The binder covered a largely helical surface of the bacterial ferric uptake regulation protein, where exposed tyrosines lie among charged side chains.

Target sequence: MAKVKDLFRDYLAKHGLKVTRQREIILEGFMSSPSHLSAEELYLRLRKDHPNIGYATVYRTMKLLADSGIASERHFGDRQTRYEPNTSEDHHYHLICNSCGRIIEFEDAKIETLLQQTAADHQFTLSHQRLELYGLCPSCQGG

Starting minibinder sequence: GPLSPEEEEELQRRAAALLAILDKADPKSEKKRDRIIDREAARREEQGETPAEALVEVVREQFPPELRQGIASLSEEERELLRKLFGDELFQ

Initially, binder Ala16, Leu19 and Pro51 rested on target Tyr55, Tyr59 and Tyr43, respectively. Binder Asp23, Glu30 and Asp34 formed salt bridges with target Arg60, and binder Asp38 hydrogen-bonded to target Thr57. All mutations were made in the binder. Structures and outcomes alike came from computational prediction, with nothing measured in a laboratory.

## Trial 1

Glutamate 10 to arginine with glutamate 30 to glutamine was favored by the calculation and became the current lead. Position 10 made no steady contact, while Gln30 touched target Arg60 without the former salt bridge. The binder shifted, and its Glu9 and Arg13 reached the target's Asp78–Gln80 loop, which may explain the gain.

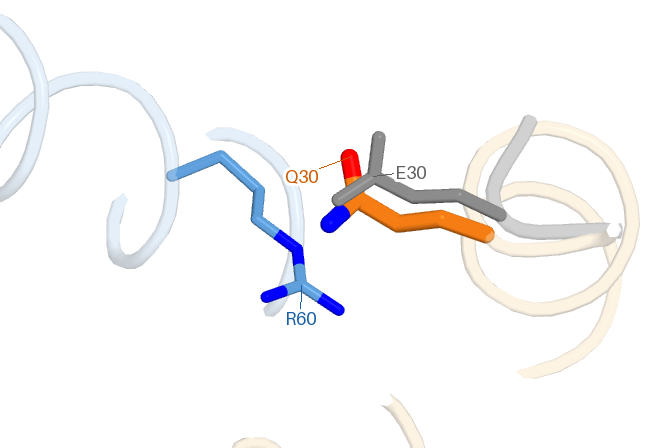
Glutamate 30 to glutamine beside target Arg60, with the old binder overlaid on the new pose (old side chain gray, new orange, target blue). Here and below, any dashes link polar atoms that lie close in one sampled model; the text goes by what most predictions agree on, which may be fewer bonds.

## Trial 2

Glutamine 12 to alanine, glutamine 30 to aspartate, glutamate 45 to leucine and proline 51 to valine were strongly disfavored together. Binder Ala12 lost hydrogen bonds to target Glu40 and Gln80, and Leu45 could neither hydrogen-bond to target Tyr43 nor pair with Arg47. Valine touched target Tyr55 instead of proline's partners Glu40, Tyr43 and Leu44.

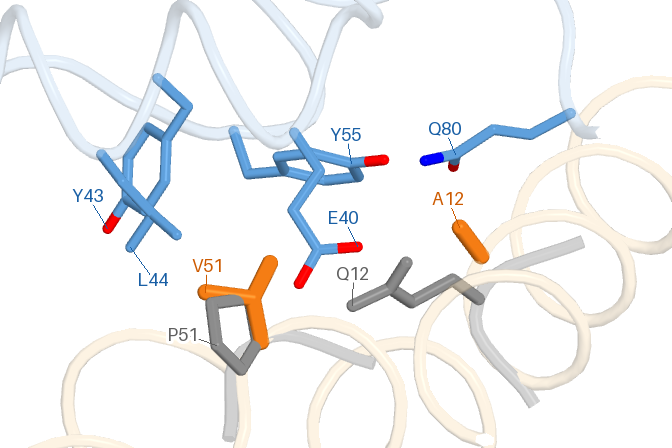
Proline 51 to valine and glutamine 12 to alanine, with target Glu40, Tyr43, Tyr55 and Gln80.

## Trial 3

Leucine 19 to phenylalanine, aspartate 38 to glutamate, glutamate 45 to alanine and proline 51 to aspartate gave a disfavored design. In its different pose, binder residue 38 left the target's Tyr55–Thr57 backbone for Leu17, Lys18 and Arg23, while binder positions 45 and 51 disengaged.

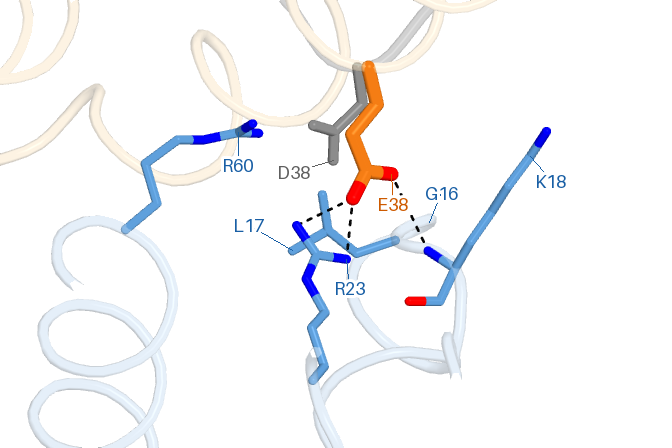
Aspartate 38 to glutamate, overlaid in the new pose, with target Leu17, Lys18 and Arg23.

## Trial 4

Glutamate 8 to arginine, isoleucine 21 to leucine and leucine 81 to serine were favored and carried forward. The first removed a negative charge near target Glu40, plausibly easing repulsion, though its effect was not isolated. The others lay outside the interface, and two hydrogen bonds to the target loop's backbone were lost.

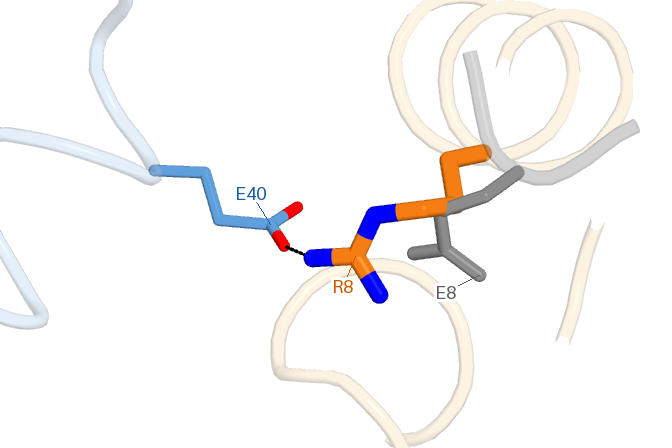
Glutamate 8 to arginine near target Glu40.

## Trial 5

Leucine 19 to isoleucine with aspartate 34 to tyrosine was strongly disfavored by the calculation. Isoleucine still touched target Tyr59. Tyrosine preserved packing against target Ala56 and Arg60 but gave up the salt bridge to that arginine, a likely cost.

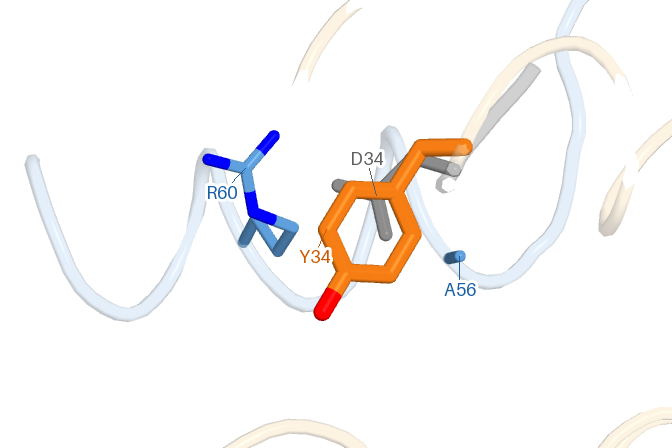
Aspartate 34 to tyrosine beside target Ala56 and Arg60.

## Trial 6

This trial combined alanine 16 to phenylalanine, glutamate 45 to leucine and proline 51 to isoleucine, which the calculation strongly disfavored. Most packing survived, although isoleucine missed target Leu44. Leucine lay against target Tyr43 and Arg47 without glutamate's hydrogen bond and salt bridge, suggesting that nonpolar contact was a poor substitute.

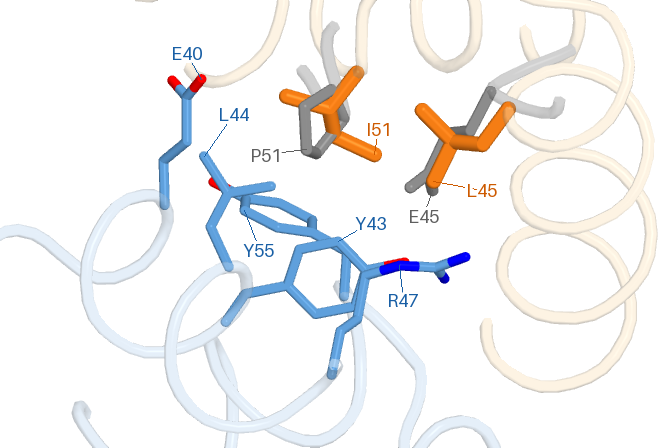
Proline 51 to isoleucine and glutamate 45 to leucine, with target Tyr43, Leu44 and Arg47.

## Trial 7

Leucine 19 to glycine plus leucine 55 to methionine was strongly disfavored. Glycine abandoned target Tyr59 and may also have loosened the binder's first helix. Methionine retained contact with target Tyr55 but not Ala56.

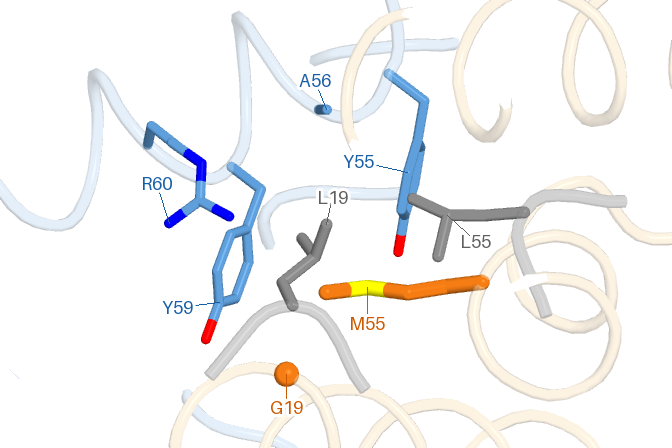
Leucine 55 to methionine and leucine 19 to glycine, with target Tyr55, Ala56 and Tyr59.

## Trial 8

Arginine 14 to lysine, glutamine 30 to aspartate, lysine 31 to arginine and serine 81 to leucine were disfavored as a set. Binder Asp30 gained a salt bridge with target Arg60, but binder Asp34 stopped packing there. The new arginine approached target Lys18 and Arg23, where like charges may have offset the gain.

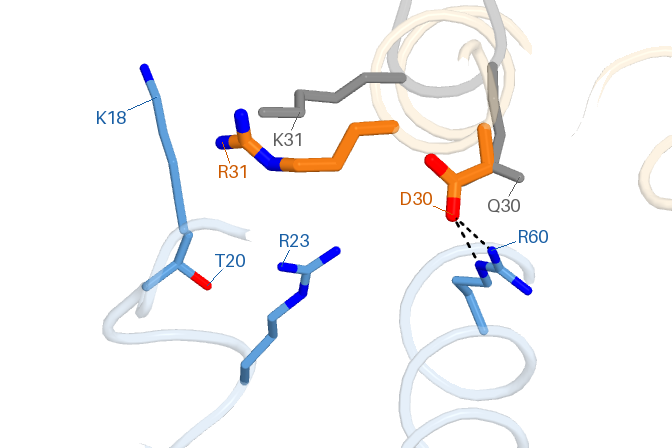
Lysine 31 to arginine and glutamine 30 to aspartate, with target Lys18, Arg23 and Arg60.

## Trial 9

Glutamine 12 to arginine, glutamine 30 to aspartate, glutamate 45 to leucine and proline 51 to valine were strongly disfavored. The variant could not be placed reliably, leaving its contacts unknown. The replaced side chains had supplied hydrogen bonds to target Glu40, Tyr43 and Gln80.

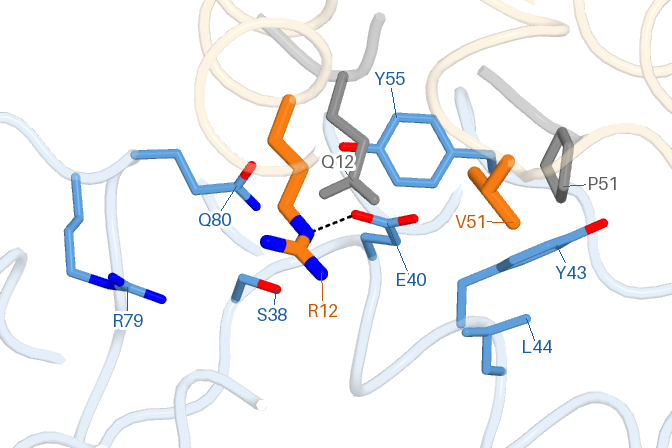
Proline 51 to valine and glutamine 12 to arginine, with target Glu40, Tyr43, Tyr55 and Gln80.

## Trial 10

With leucine 19 to glutamine and glutamine 30 to glutamate, the design was strongly disfavored. No dependable pose emerged. Since the starting binder had accommodated Glu30, suspicion fell more on losing leucine's nonpolar contact with target Tyr59.

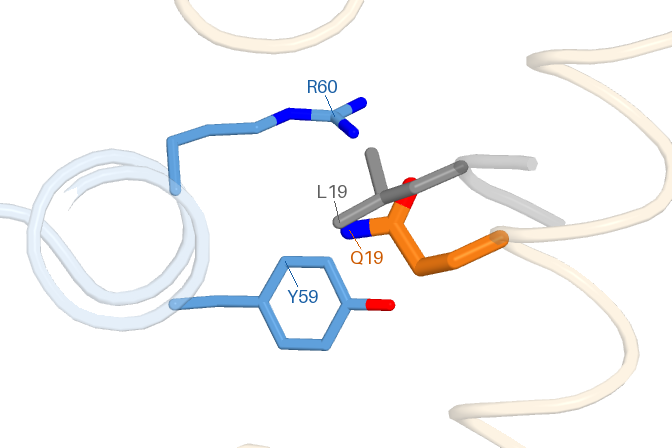
Leucine 19 to glutamine near target Tyr59 and Arg60.

## Trial 11

Glutamate 9 to serine, glutamine 12 to leucine, glutamine 30 to aspartate and aspartate 38 to isoleucine were strongly disfavored by the calculation. The binder's placement became uncertain. Its Asp38 had hydrogen-bonded to the target's Tyr55–Thr57 backbone, at a helix start where exposed amides suit a carboxylate. Isoleucine's side chain cannot do this, one possible cause.

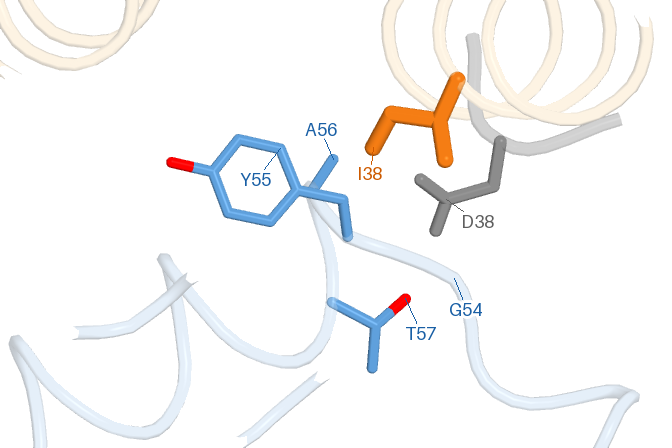
Aspartate 38 to isoleucine, overlaid on the earlier pose, with target Gly54–Thr57.

## Trial 12

Alanine 16 to methionine, isoleucine 37 to phenylalanine, glutamate 45 to isoleucine and leucine 55 to methionine produced a strongly disfavored variant. Phenylalanine gained contact with target Tyr55 as binder Pro51 lost it. Binder Ile45 only grazed target Tyr43 and Arg47, and the polar bonds lost there probably contributed.

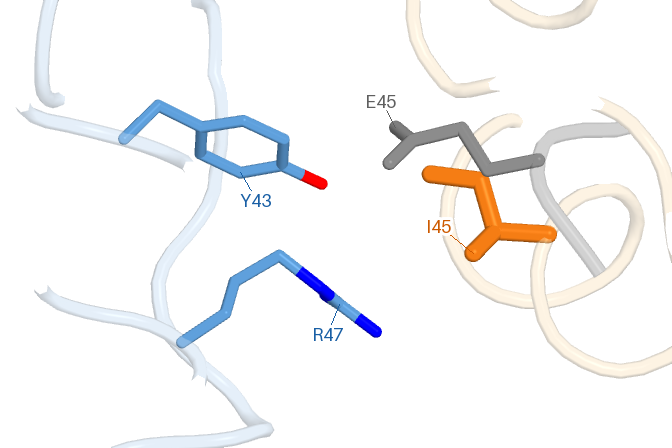
Glutamate 45 to isoleucine beside target Tyr43 and Arg47.

## Trial 13

Glutamine 12 to glutamate, aspartate 38 to glutamate, glutamate 45 to alanine and threonine 50 to serine were disfavored. Binder Glu38 kept aspartate's hydrogen bonds, and Ser50 added one to target Glu40. However, binder Glu12 brought like charge near that same residue and Ala45 lost the polar bonds to target Tyr43 and Arg47, perhaps outweighing the additions.

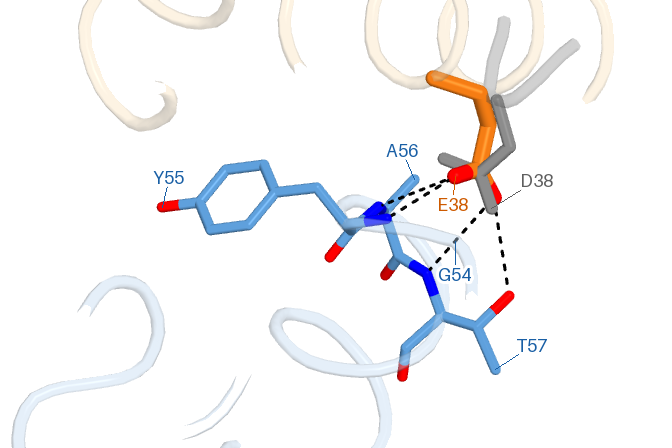
Aspartate 38 to glutamate against target Gly54–Thr57.

## Trial 14

Arginine 13 to lysine, aspartate 23 to arginine, aspartate 38 to valine and threonine 50 to methionine were strongly disfavored together. The prediction yielded no trustworthy arrangement. Plausible causes included reversing a charge paired with target Arg60 and removing the carboxylate at the target's helix start.

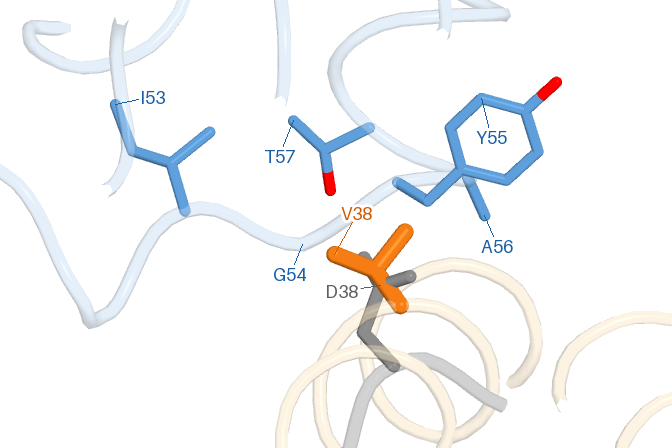
Aspartate 38 to valine, overlaid on the earlier pose, with target Ile53–Thr57.

## Trial 15

Leucine 11 to alanine, glutamine 47 to alanine, glutamate 57 to lysine and glutamine 62 to lysine were favored by the calculation and entered the current lead. None of these positions steadily touched the target, before or after. Binder Gln12 traded a hydrogen bond with target Gln80 for one with Ser38, but the contacts did not clearly explain the improvement.

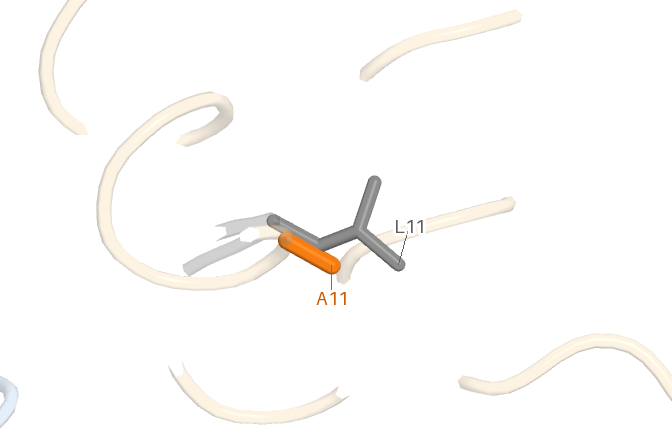
Leucine 11 to alanine, with no target residue near enough to draw.

## Trial 16

Leucine 19 to glutamine with aspartate 23 to leucine was strongly disfavored. Glutamine merely brushed target Tyr55 and Tyr59. The new leucine reached target Tyr59 and Lys63, apparently too little to replace the old packing and the salt bridge to target Arg60.

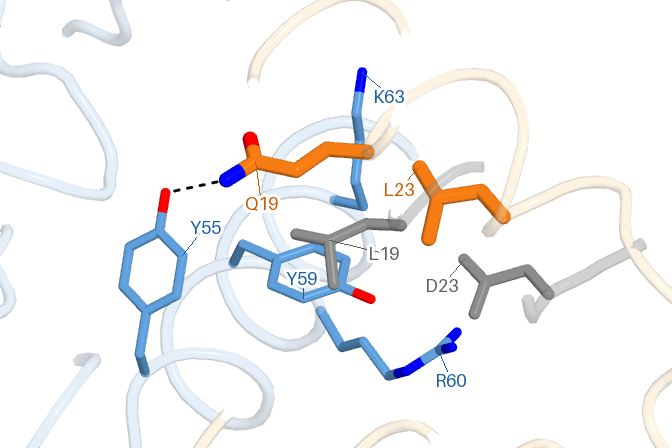
Leucine 19 to glutamine and aspartate 23 to leucine, overlaid in the new pose, with target Tyr59, Arg60 and Lys63.

## Trial 17

Glutamate 9 to aspartate, glutamine 12 to histidine and glutamate 45 to lysine made a combination that the calculation strongly disfavored. Aspartate lost the salt bridge to target Arg79, and histidine hydrogen-bonded to target Tyr55 instead of Ser38. Lysine faced target Arg47, probably turning attraction into repulsion.

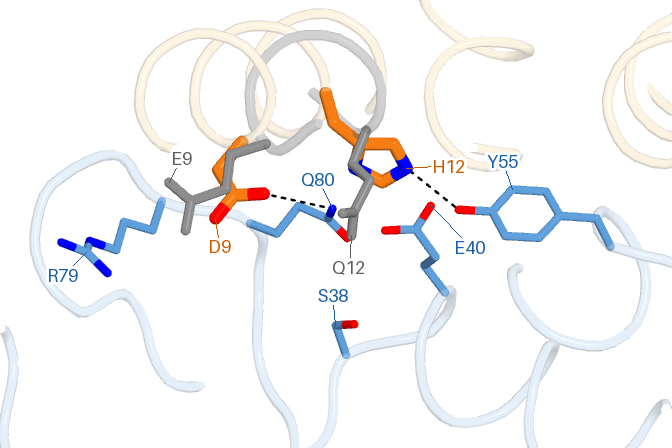
Glutamate 9 to aspartate and glutamine 12 to histidine, with target Ser38, Tyr55, Arg79 and Gln80.

## Trial 18

Aspartate 34 to arginine, isoleucine 37 to glutamate and leucine 55 to isoleucine were strongly disfavored. The pose was too uncertain to assign contacts. Arginine replaced a salt-bridge partner of target Arg60, and glutamate introduced charge where isoleucine had skimmed target Ala56, so either could have contributed.

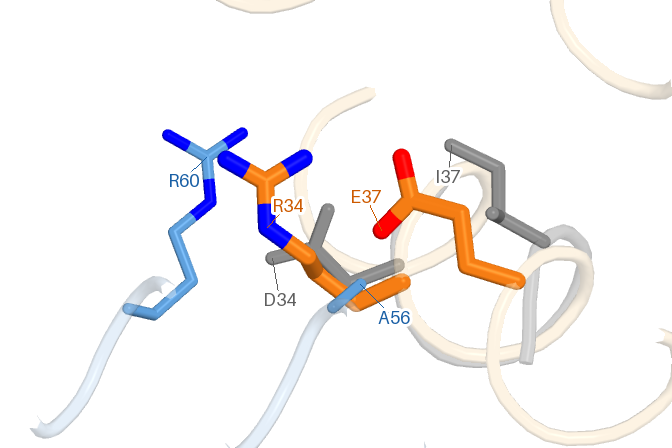
Aspartate 34 to arginine and isoleucine 37 to glutamate, overlaid on the earlier pose, with target Ala56 and Arg60.

## Final design and target preferences

The best design came from trial 15 and also carried the mutations of trials 1 and 4. The calculation strongly favored it over the start and predicted its interface confidently.

Final sequence: GPLSPEERERAQRRAAALLALLDKADPKSQKKRDRIIDREAARREEAGETPAEALVKVVREKFPPELRQGIASLSEEERESLRKLFGDELFQ

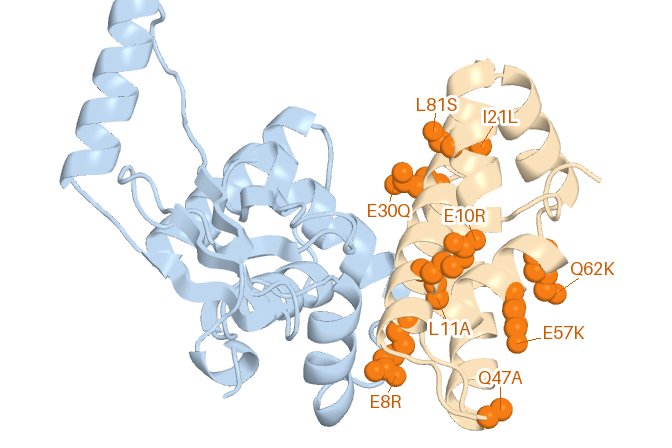
The final complex, with target pale blue, binder pale orange and side chains differing from the start as orange spheres.

Because mutations always came in groups, preferences at single positions remained inferences. The predictions favored acidic binder residues facing target arginines: Glu9 at Arg79, Asp23 and Asp34 at Arg60, and Glu45 at Arg47 and neighboring Tyr43. They also favored binder Asp38 at the target's Tyr55–Thr57 helix start, where glutamate kept the bonds in only one of two variants. Acid was not preferred everywhere, since the best binder had Arg8 and Gln12 near target Glu40, and neutral Gln30 beside target Arg60.

For packing, the predictions favored modest nonpolar side chains: binder Ala16 and Leu19 on target Tyr59, binder Pro51 among target Tyr43, Leu44 and Tyr55, and binder Leu55 on target Tyr55 and Ala56. They argued against glycine or glutamine at binder position 19, like charges facing across the interface, and trading the acids at binder positions 23, 34, 38 and 45 for hydrophobic or basic side chains.